# Designing an antibody Fv against TFB5

The target is general transcription and DNA repair factor IIH subunit TFB5 from Didymosphaeriaceae.

Target sequence: MVKAVPGVLVKCDPSIKALILNLDKEFGNQYVIEDLGDEEHLLVKNDRIQELKRRVQEEISKRIETKLDEDE

Starting Fv, numbered sequentially along each chain: VH: QVQLVQSGAEVKKPGSSVKVSCKASGGSSSKLQISWVRQAPGQGLEWMGGILRYSGRTNYAQKFQGRVTITADESSAYMELSSLRSEDTAVYYCATYVVSIFGDPETYWGQGTLVTVSS VL: DIQMTQSPSTLSASVGDRVTITCRASQNIDNNLAWYQQKPGKAPNLLIYKASTLHTGVPSRFSGSGSGTEFTLTISSLQPDDLATYYCQQYYDDLTFGQGTKVEVK

A model of the two together, with the target as the first chain:
């Protein structure tokens, strides 16, 4: 795929972007090359995009499970 | 819908420069990065470089380092190639792509701009 | 620099034939490989990304396989609309295209 710079330009919802930025800090800044300063885009390391995708799914699932337990 | 519309064909003399424009419309992601690829007649595709617009970050293929300058404004990207030679005769394309974190990539190409370098 | 070598450079085939194009990377690129189709006078179209994932709207007769250094594009039954030049392209580190494979009618 024809990219302009090293990394992958990723589009995501603002809540997902915030989650990614928090995961990045938690895991030693290994995912994000650049926050573009908008609400919907990040430049992500090419060799980390699949791992990041997995961790985002895991965190979403975990937060859903915690919320259900608290409502019970 | 994203559209990339390029400036028209040019005829240039050796030693001169050319500046090709690429106007992006129809989507927020298409404005964020633009890449440039050329194709000489009967030849393959060759990546030249690109720009990430809001940061101004550029990346150039080593072959073109020193001769190519890529810039952008709010609607368009520009590729300037200097010290032209006959081997620079090619169709020049702008292109973009973005990946949704959970979806398919979106990829778009301009229509191409023929630059002819002849004495 | 990661070099991409395609073979063959030109391929003659009949409508209905199974067509196979190969692409070799000079180093491991994992699955960071795309395939493009280009018809004369037009920009390339993305066919396959991540070595084997079919891009939206591409006919199912196209398939991709491979990882690491060896990759294959297959057209299971060649159609007239498939007569074009095909390029592989790595996006592991920088961007490099193969030299292309022109598919012609036999």
């Amino acid at each position: 795929m024809v990219k302009a710079v090293p990394g992958v330009l990723v589009k995501c919802d603002p809540s997902i972007k915030a989650l990614i930025l928090n995961l990045d800090k938690e895991f030693g800044n290994q995912y994000v090359i650049e926050d573009l300063g908008d609400e919907e885009h990040l430049l992500v390391k090419n060799d980390r995009i699949q791992e990041l995708k997995r961790r985002v799914q895991e965190e979403i699932s975990k937060r859903i499970e915690t919320k259900l337990d608290e409502d019970e | 819908q994203v559209q990339l519309v390029q400036s028209g064909a040019e005829v240039k003399k050796p030693g001169s420069s050319v500046k090709v424009s690429c106007k992006a419309s129809g989507g927020s992601s298409s404005k964020l990065q633009i890449s440039w690829v050329r194709q000489a007649p009967g030849q393959g595709l060759e990546w030249m470089g690109g720009i990430l617009r809001y940061s101004g970050r550029t990346n150039y293929a080593q072959k073109f380092q020193g001769r190519v300058t890529i810039t952008a404004d709010e609607s368009s990207a520009y590729m300037e190639l200097s010290s032209l030679r006959s081997e620079d005769t090619a169709v020049y394309y702008c292109a973009t792509y973005v990946v949704s974190i959970f979806g398919d990539p979106e990829t778009y190409w301009g229509q191409g701009t023929l630059v002819t370098v002849s004495s | 620099d990661i070099q991409m070598t395609q073979s063959p450079s030109t391929l003659s085939a009949s409508v209905g034939d199974r067509v196979t194009i190969t692409c070799r990377a000079s180093q491991n690129i994992d699955n960071n490989l795309a395939w493009y189709q280009q018809k004369p006078g037009k920009a390339p179209n993305l066919l396959i990304y991540k070595a084997s994932t079919l891009h939206t709207g591409v006919p199912s007769r196209f398939s991709g396989s491979g990882s690491g250094t060896e990759f294959t594009l297959t057209i299971s039954s060649l159609q007239p609309d498939d007569l074009a030049t095909y390029y592989c392209q790595q996006y592991y580190d920088d961007l490099t295209f193969g030299q292309g494979t022109k598919v012609e009618v036999k």

All structures and effects described here are computed, and none has been confirmed by experiment.

## 1. Light-chain A34P

This mutant is predicted to bind about as well as the starting design, which remains the running best. Light-chain Ala34, in CDR-L1, only grazes target Met1, and proline makes no steady contact. The pose shifts: heavy-chain Glu106 gains a salt bridge to target Lys11, while heavy-chain Gln33 and Ser35 lose hydrogen bonds to the target backbone. These changes may offset each other.

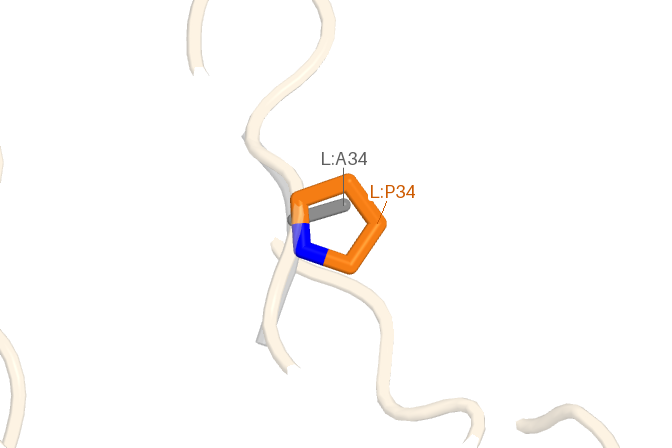
Light-chain A34P with the old binder laid onto the new pose, old side chain gray and new orange; target residues, blue in the close-ups, are too distant to appear. Only one of the repeated predictions is pictured each time, with dashes for its possible hydrogen bonds; the discussion ignores those that don't recur across predictions.

## 2. Heavy-chain K31R and light-chain Y49E

Predicted affinity increases, and the pair becomes the running best. Neither lysine nor arginine at heavy-chain position 31, in CDR-H1, makes steady contact in this comparison. In the light-chain framework, Glu49 gives up most of the tyrosine's packing against target Met1. Elsewhere, light-chain Tyr36 gains a hydrogen bond to the backbone of target Val2, and light-chain Lys50 settles against target Gln50. The benefit may be indirect and cannot be assigned to either substitution.

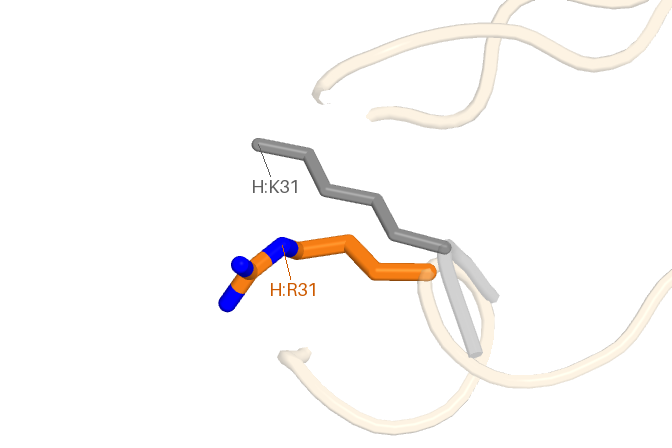
Heavy-chain K31R, with no target residue near enough to draw.

## 3. Heavy-chain V99E

The substitution is predicted to boost binding and is carried forward. Heavy-chain Val99, in CDR-H3, lies against target Val8 and forms backbone-to-backbone hydrogen bonds with the strand residues Leu9 and Lys11. Glutamate keeps all of this, adds packing with target Val10, Ile49 and Lys53, and forms a salt bridge to Lys53. It probably suits the site because its methylene groups can rest on hydrophobic residues while its carboxylate reaches the lysine on the helix.

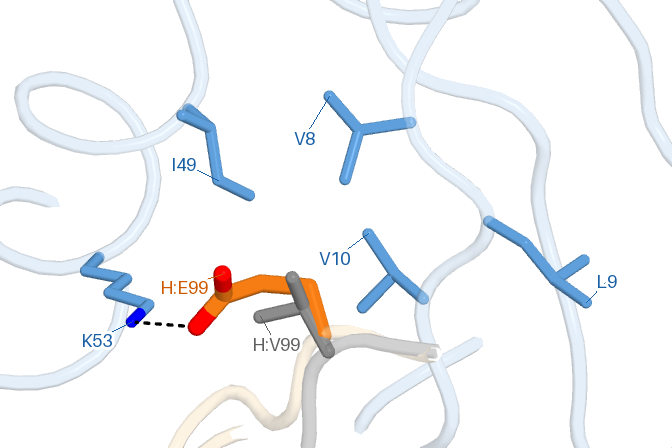
Heavy-chain V99E with target Val8, Leu9, Val10, Ile49 and Lys53.

## 4. Light-chain Y91R

The mutant is predicted to bind worse than the running best and is dropped. Light-chain Tyr91, in CDR-L3, rests against target Met1 and Lys3, and its backbone hydrogen-bonds to Lys3. With arginine, these contacts give way to a backbone hydrogen bond to target Asn46. The pose moves, and heavy-chain Gln33 loses hold of target Lys3 and Ala4. A weaker grip on the target's N-terminus is the likely cost.

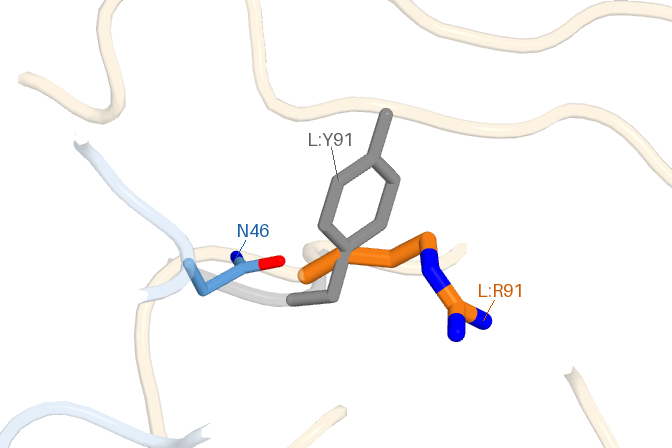
Light-chain Y91R near target Asn46, with the old binder laid onto the new pose.

## 5. Heavy-chain S100R

Predicted affinity rises, making this the running best. Serine and arginine at this CDR-H3 position both hydrogen-bond to target Lys53 through their backbone. Arginine also brings a positive charge close to target Lys11, which would normally be unfavorable, and heavy-chain Ser28 loses a hydrogen bond to target Glu40. The contacts do not explain the gain.

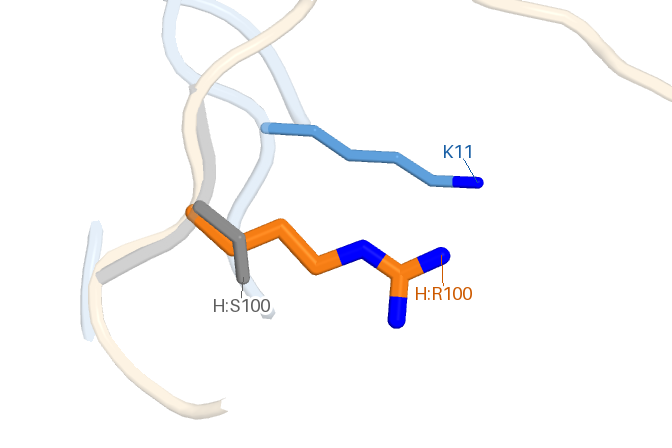
Heavy-chain S100R beside target Lys11.

## 6. Heavy-chain Q33L

This substitution is predicted to diminish binding sharply and is not kept. Heavy-chain Gln33, in CDR-H1, fits against target Ala4 and Leu9, whereas leucine only brushes Leu9. Heavy-chain Ser29 and Leu32 also lose target His41, and new contacts from heavy-chain Arg31 to target Leu36 and Asp38 do not compensate. The branched leucine may fit poorly, and it lacks the amide with which glutamine can hydrogen-bond to the nearby target backbone.

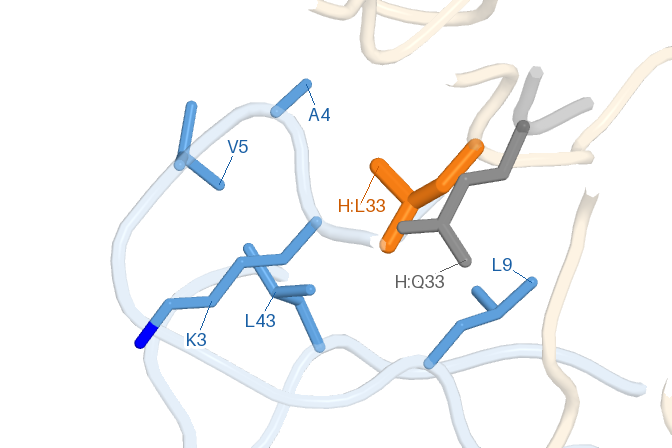
Heavy-chain Q33L with target Lys3, Ala4, Val5, Leu9 and Leu43.

## 7. Heavy-chain G50W

Predicted affinity decreases greatly, so the running best stands. Heavy-chain Gly50, in CDR-H2, lies just within reach of target Ala4, yet the much larger tryptophan finds no steady contact. The pose changes, separating heavy-chain Gln33 from target Ala4 and heavy-chain Ser35 from target Val2 and Lys3. This suggests there is little room for a side chain here.

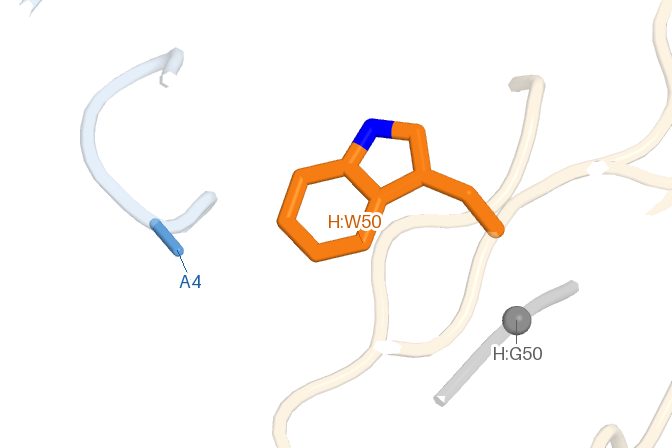
Heavy-chain G50W near target Ala4.

## 8. Light-chain H55F

Predicted binding is essentially unchanged, and the substitution is not adopted. Neither histidine nor phenylalanine at this CDR-L2 position makes steady contact with the target, which is consistent with the neutral result.

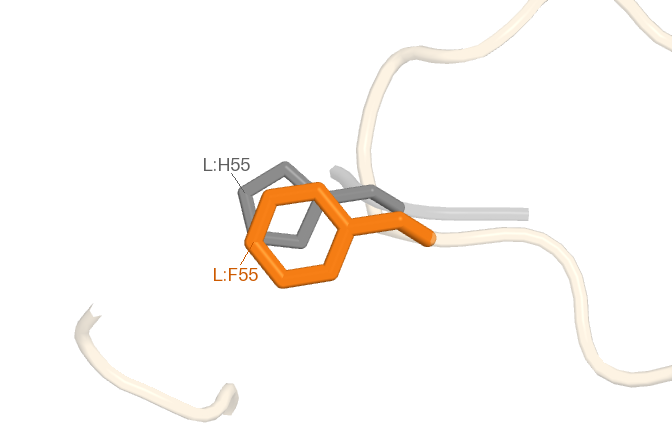
Light-chain H55F, with no target residue in drawing range.

## 9. Heavy-chain G50I and light-chain Y91E

Together these are predicted to diminish binding, and both are dropped. Heavy-chain Ile50 loses the glycine's faint contact with target Ala4. Light-chain Glu91 gives up the packing with target Met1 and Lys3 and the hydrogen bond to Lys3, and merely skims target Asn46. The pose shifts too. Both positions have been sensitive to single substitutions, so either could be responsible.

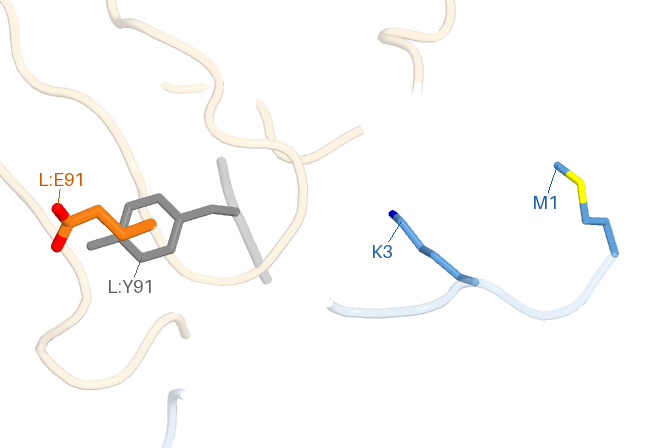
Light-chain Y91E with target Met1 and Lys3.

## 10. Heavy-chain S29D/I34Y/L52S and light-chain N32D

This mutant is predicted to bind far worse and is set aside. In CDR-H2, heavy-chain Leu52 covers a hydrophobic patch of target Val5, Leu9, Leu36 and Leu43, of which the small, polar serine reaches only Val5. Heavy-chain Asp29 loses the serine's hydrogen bond to target His41. Heavy-chain Tyr34 stays marginal to target Ala4, as isoleucine is, and light-chain Asp32 loses a faint contact with target Asn46. Uncovering the patch is a plausible cause, though no substitution is isolated.

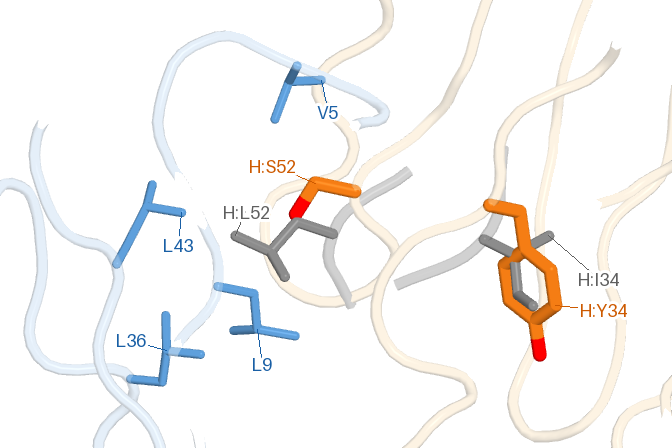
Heavy-chain L52S and I34Y with target Val5, Leu9, Leu36 and Leu43.

## 11. Heavy-chain S28R and light-chain Y91Q

Predicted affinity decreases, and neither substitution is kept. Heavy-chain Ser28 sits at the fringe of the interface, and arginine there adds a salt bridge to target Asp38 and packing with His41. Light-chain Gln91, however, loses the tyrosine's contacts with target Met1 and Lys3, including the hydrogen bond. Light-chain Gln89 and Leu95 also release target Met1 and Val2. The losses at the N-terminus seem to outweigh any gain at the edge.

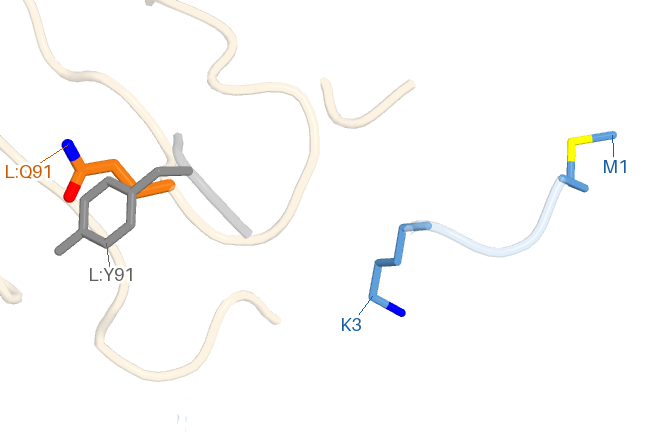
Light-chain Y91Q with target Met1 and Lys3.

## 12. Heavy-chain R53I/V98I/T107E and light-chain H55F

The combination is predicted to bind better and becomes the running best. In CDR-H3, heavy-chain Thr107 has no steady contact, while glutamate lies against target Val2 and hydrogen-bonds to its backbone. Heavy-chain Ile98 touches target Leu9 and Lys11 more lightly than valine does. Heavy-chain position 53 and light-chain position 55 make no steady contact before or after. Elsewhere, heavy-chain Arg31 engages target Leu36 and Asp38, while heavy-chain Ser29 and Leu32 lose target His41. The added hold on the N-terminus may help, but only H55F has been tested alone, with no clear effect.

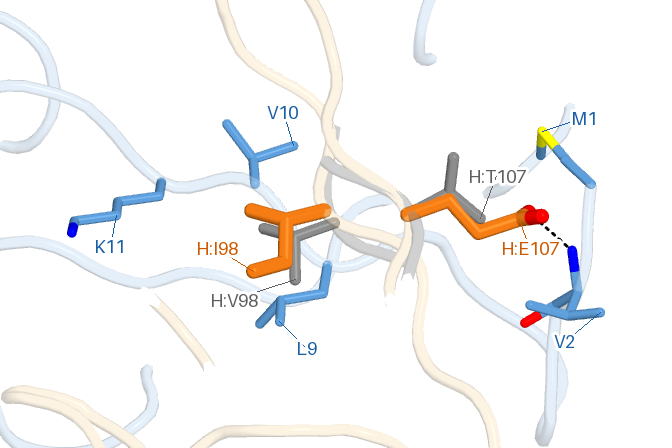
Heavy-chain V98I and T107E with target Met1, Val2, Leu9, Val10 and Lys11.

## 13. Heavy-chain Y54V and light-chain A34G/Y91S/L95F

These substitutions are predicted to diminish binding and are not carried forward. Heavy-chain Val54 keeps little of the tyrosine's packing with target Leu36, and light-chain Gly34 loses a marginal contact with target Met1. Light-chain Ser91 only grazes target Met1 and Lys3, with no hydrogen bond to Lys3. Light-chain Phe95 leans on target Lys3, whereas leucine sits against Val2. Several contacts thin out at once, so the cost may be shared.

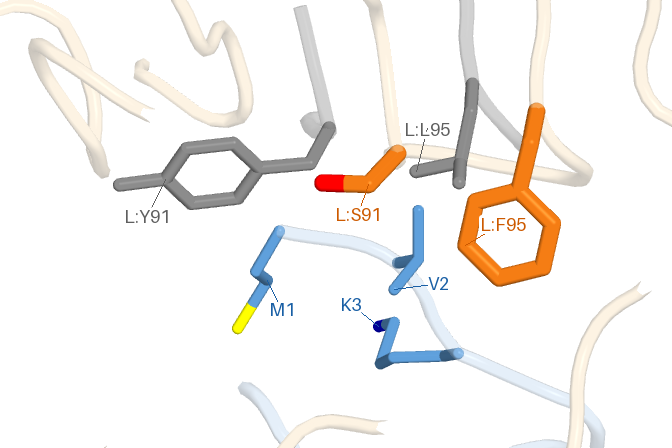
Light-chain L95F and Y91S with target Met1, Val2 and Lys3.

## 14. Heavy-chain L52I/Y97R/E99P/I101L

Predicted affinity falls steeply, leaving the running best in place. Heavy-chain Pro99 has neither a carboxylate nor a backbone NH, and it loses the salt bridge to target Lys53 and the backbone pairing with Leu9. Heavy-chain Ile101 nestles among target Val10, Ile16, Ile20 and Val56, with a backbone hydrogen bond to Gln57, but leucine reaches only Ile20 and Lys53. Heavy-chain Arg97 keeps target Met1 and Val2 but loses Val8, while heavy-chain Ile52 keeps target Val5 and adds Leu43. Disruption of CDR-H3 is the likeliest explanation, although the individual effects cannot be separated.

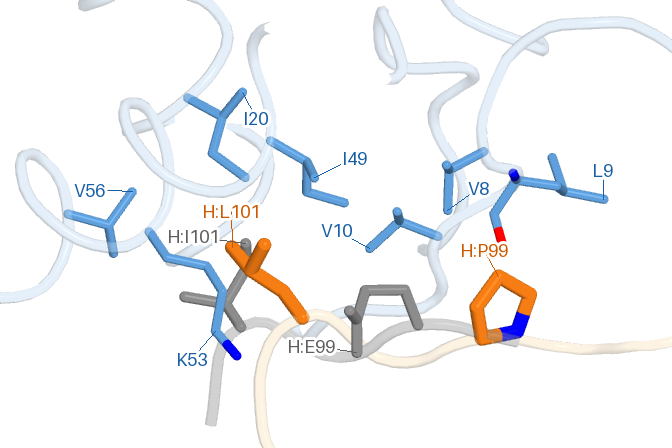
Heavy-chain I101L and E99P with target Val8, Leu9, Val10, Ile20, Ile49, Lys53 and Val56.

## 15. Light-chain Y91T

This mutant is predicted to bind about as well as the running best, which is retained. Threonine loses the ring's packing with target Met1 and Lys3 but preserves the backbone hydrogen bond to Lys3. Light-chain Tyr36 also gains a hydrogen bond to the backbone of target Val2. The arginine, glutamate, glutamine and serine mutants all lack the Lys3 bond, so it may matter more than the ring. Most of those mutants carry other substitutions, however, and the backgrounds differ.

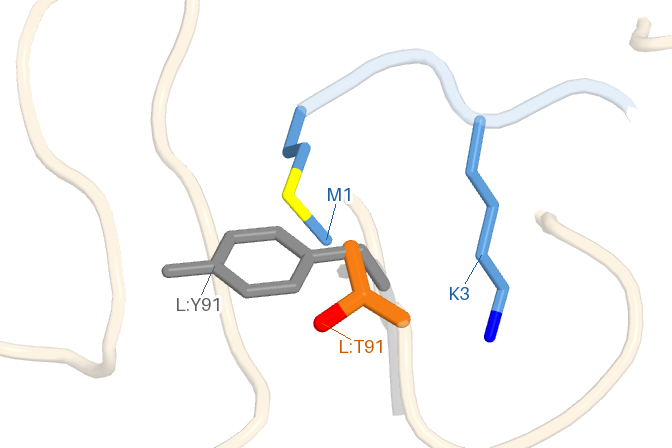
Light-chain Y91T with target Met1 and Lys3.

## The best design and what the target favors

The best design is mutant 12, which is predicted to bind far better than the start. It carries heavy-chain K31R/R53I/V98I/V99E/S100R/T107E and light-chain Y49E/H55F.

Final sequence: VH: QVQLVQSGAEVKKPGSSVKVSCKASGGSSSRLQISWVRQAPGQGLEWMGGILIYSGRTNYAQKFQGRVTITADESSAYMELSSLRSEDTAVYYCATYIERIFGDPEEYWGQGTLVTVSS VL: DIQMTQSPSTLSASVGDRVTITCRASQNIDNNLAWYQQKPGKAPNLLIEKASTLFTGVPSRFSGSGSGTEFTLTISSLQPDDLATYYCQQYYDDLTFGQGTKVEVK

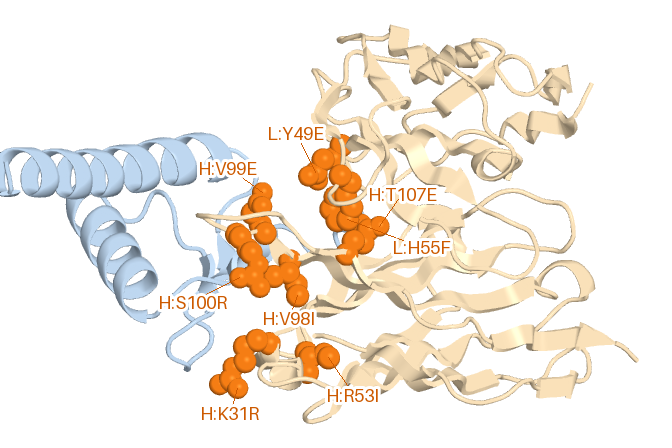
The final complex, with the target pale blue, the binder pale orange and side chains that differ from the start as orange spheres.

The predictions favor a binder that encloses the target's N-terminus, from Met1 to Val5, with both packing and hydrogen bonds to its backbone. Heavy-chain Gln33, Ser35 and Glu107 and light-chain Tyr36 and Gln89 supply the polar groups, while heavy-chain Tyr97 and Trp109 and light-chain Leu95 supply hydrophobic surface. At light-chain position 91, tyrosine and threonine both keep the backbone bond to target Lys3.

The other anchor is CDR-H3. The predictions favor glutamate at heavy-chain position 99, pairing with the target strand at Leu9 and Lys11 and forming a salt bridge to Lys53. Hydrophobic heavy-chain Ile101 and Phe102 cover the target's helical face around Ile16, Ile20, Val56 and Ile60, and heavy-chain Leu52 and Tyr54 cover target Val5 and Leu36. Heavy-chain Arg100 is also favored, for reasons that remain unclear.

The predictions argue against leucine at heavy-chain position 33, bulk at heavy-chain position 50 and light-chain position 91 substitutions that lose the bond to target Lys3. On the weaker evidence of combined mutants, they also disfavor serine at heavy-chain position 52 and proline at heavy-chain position 99.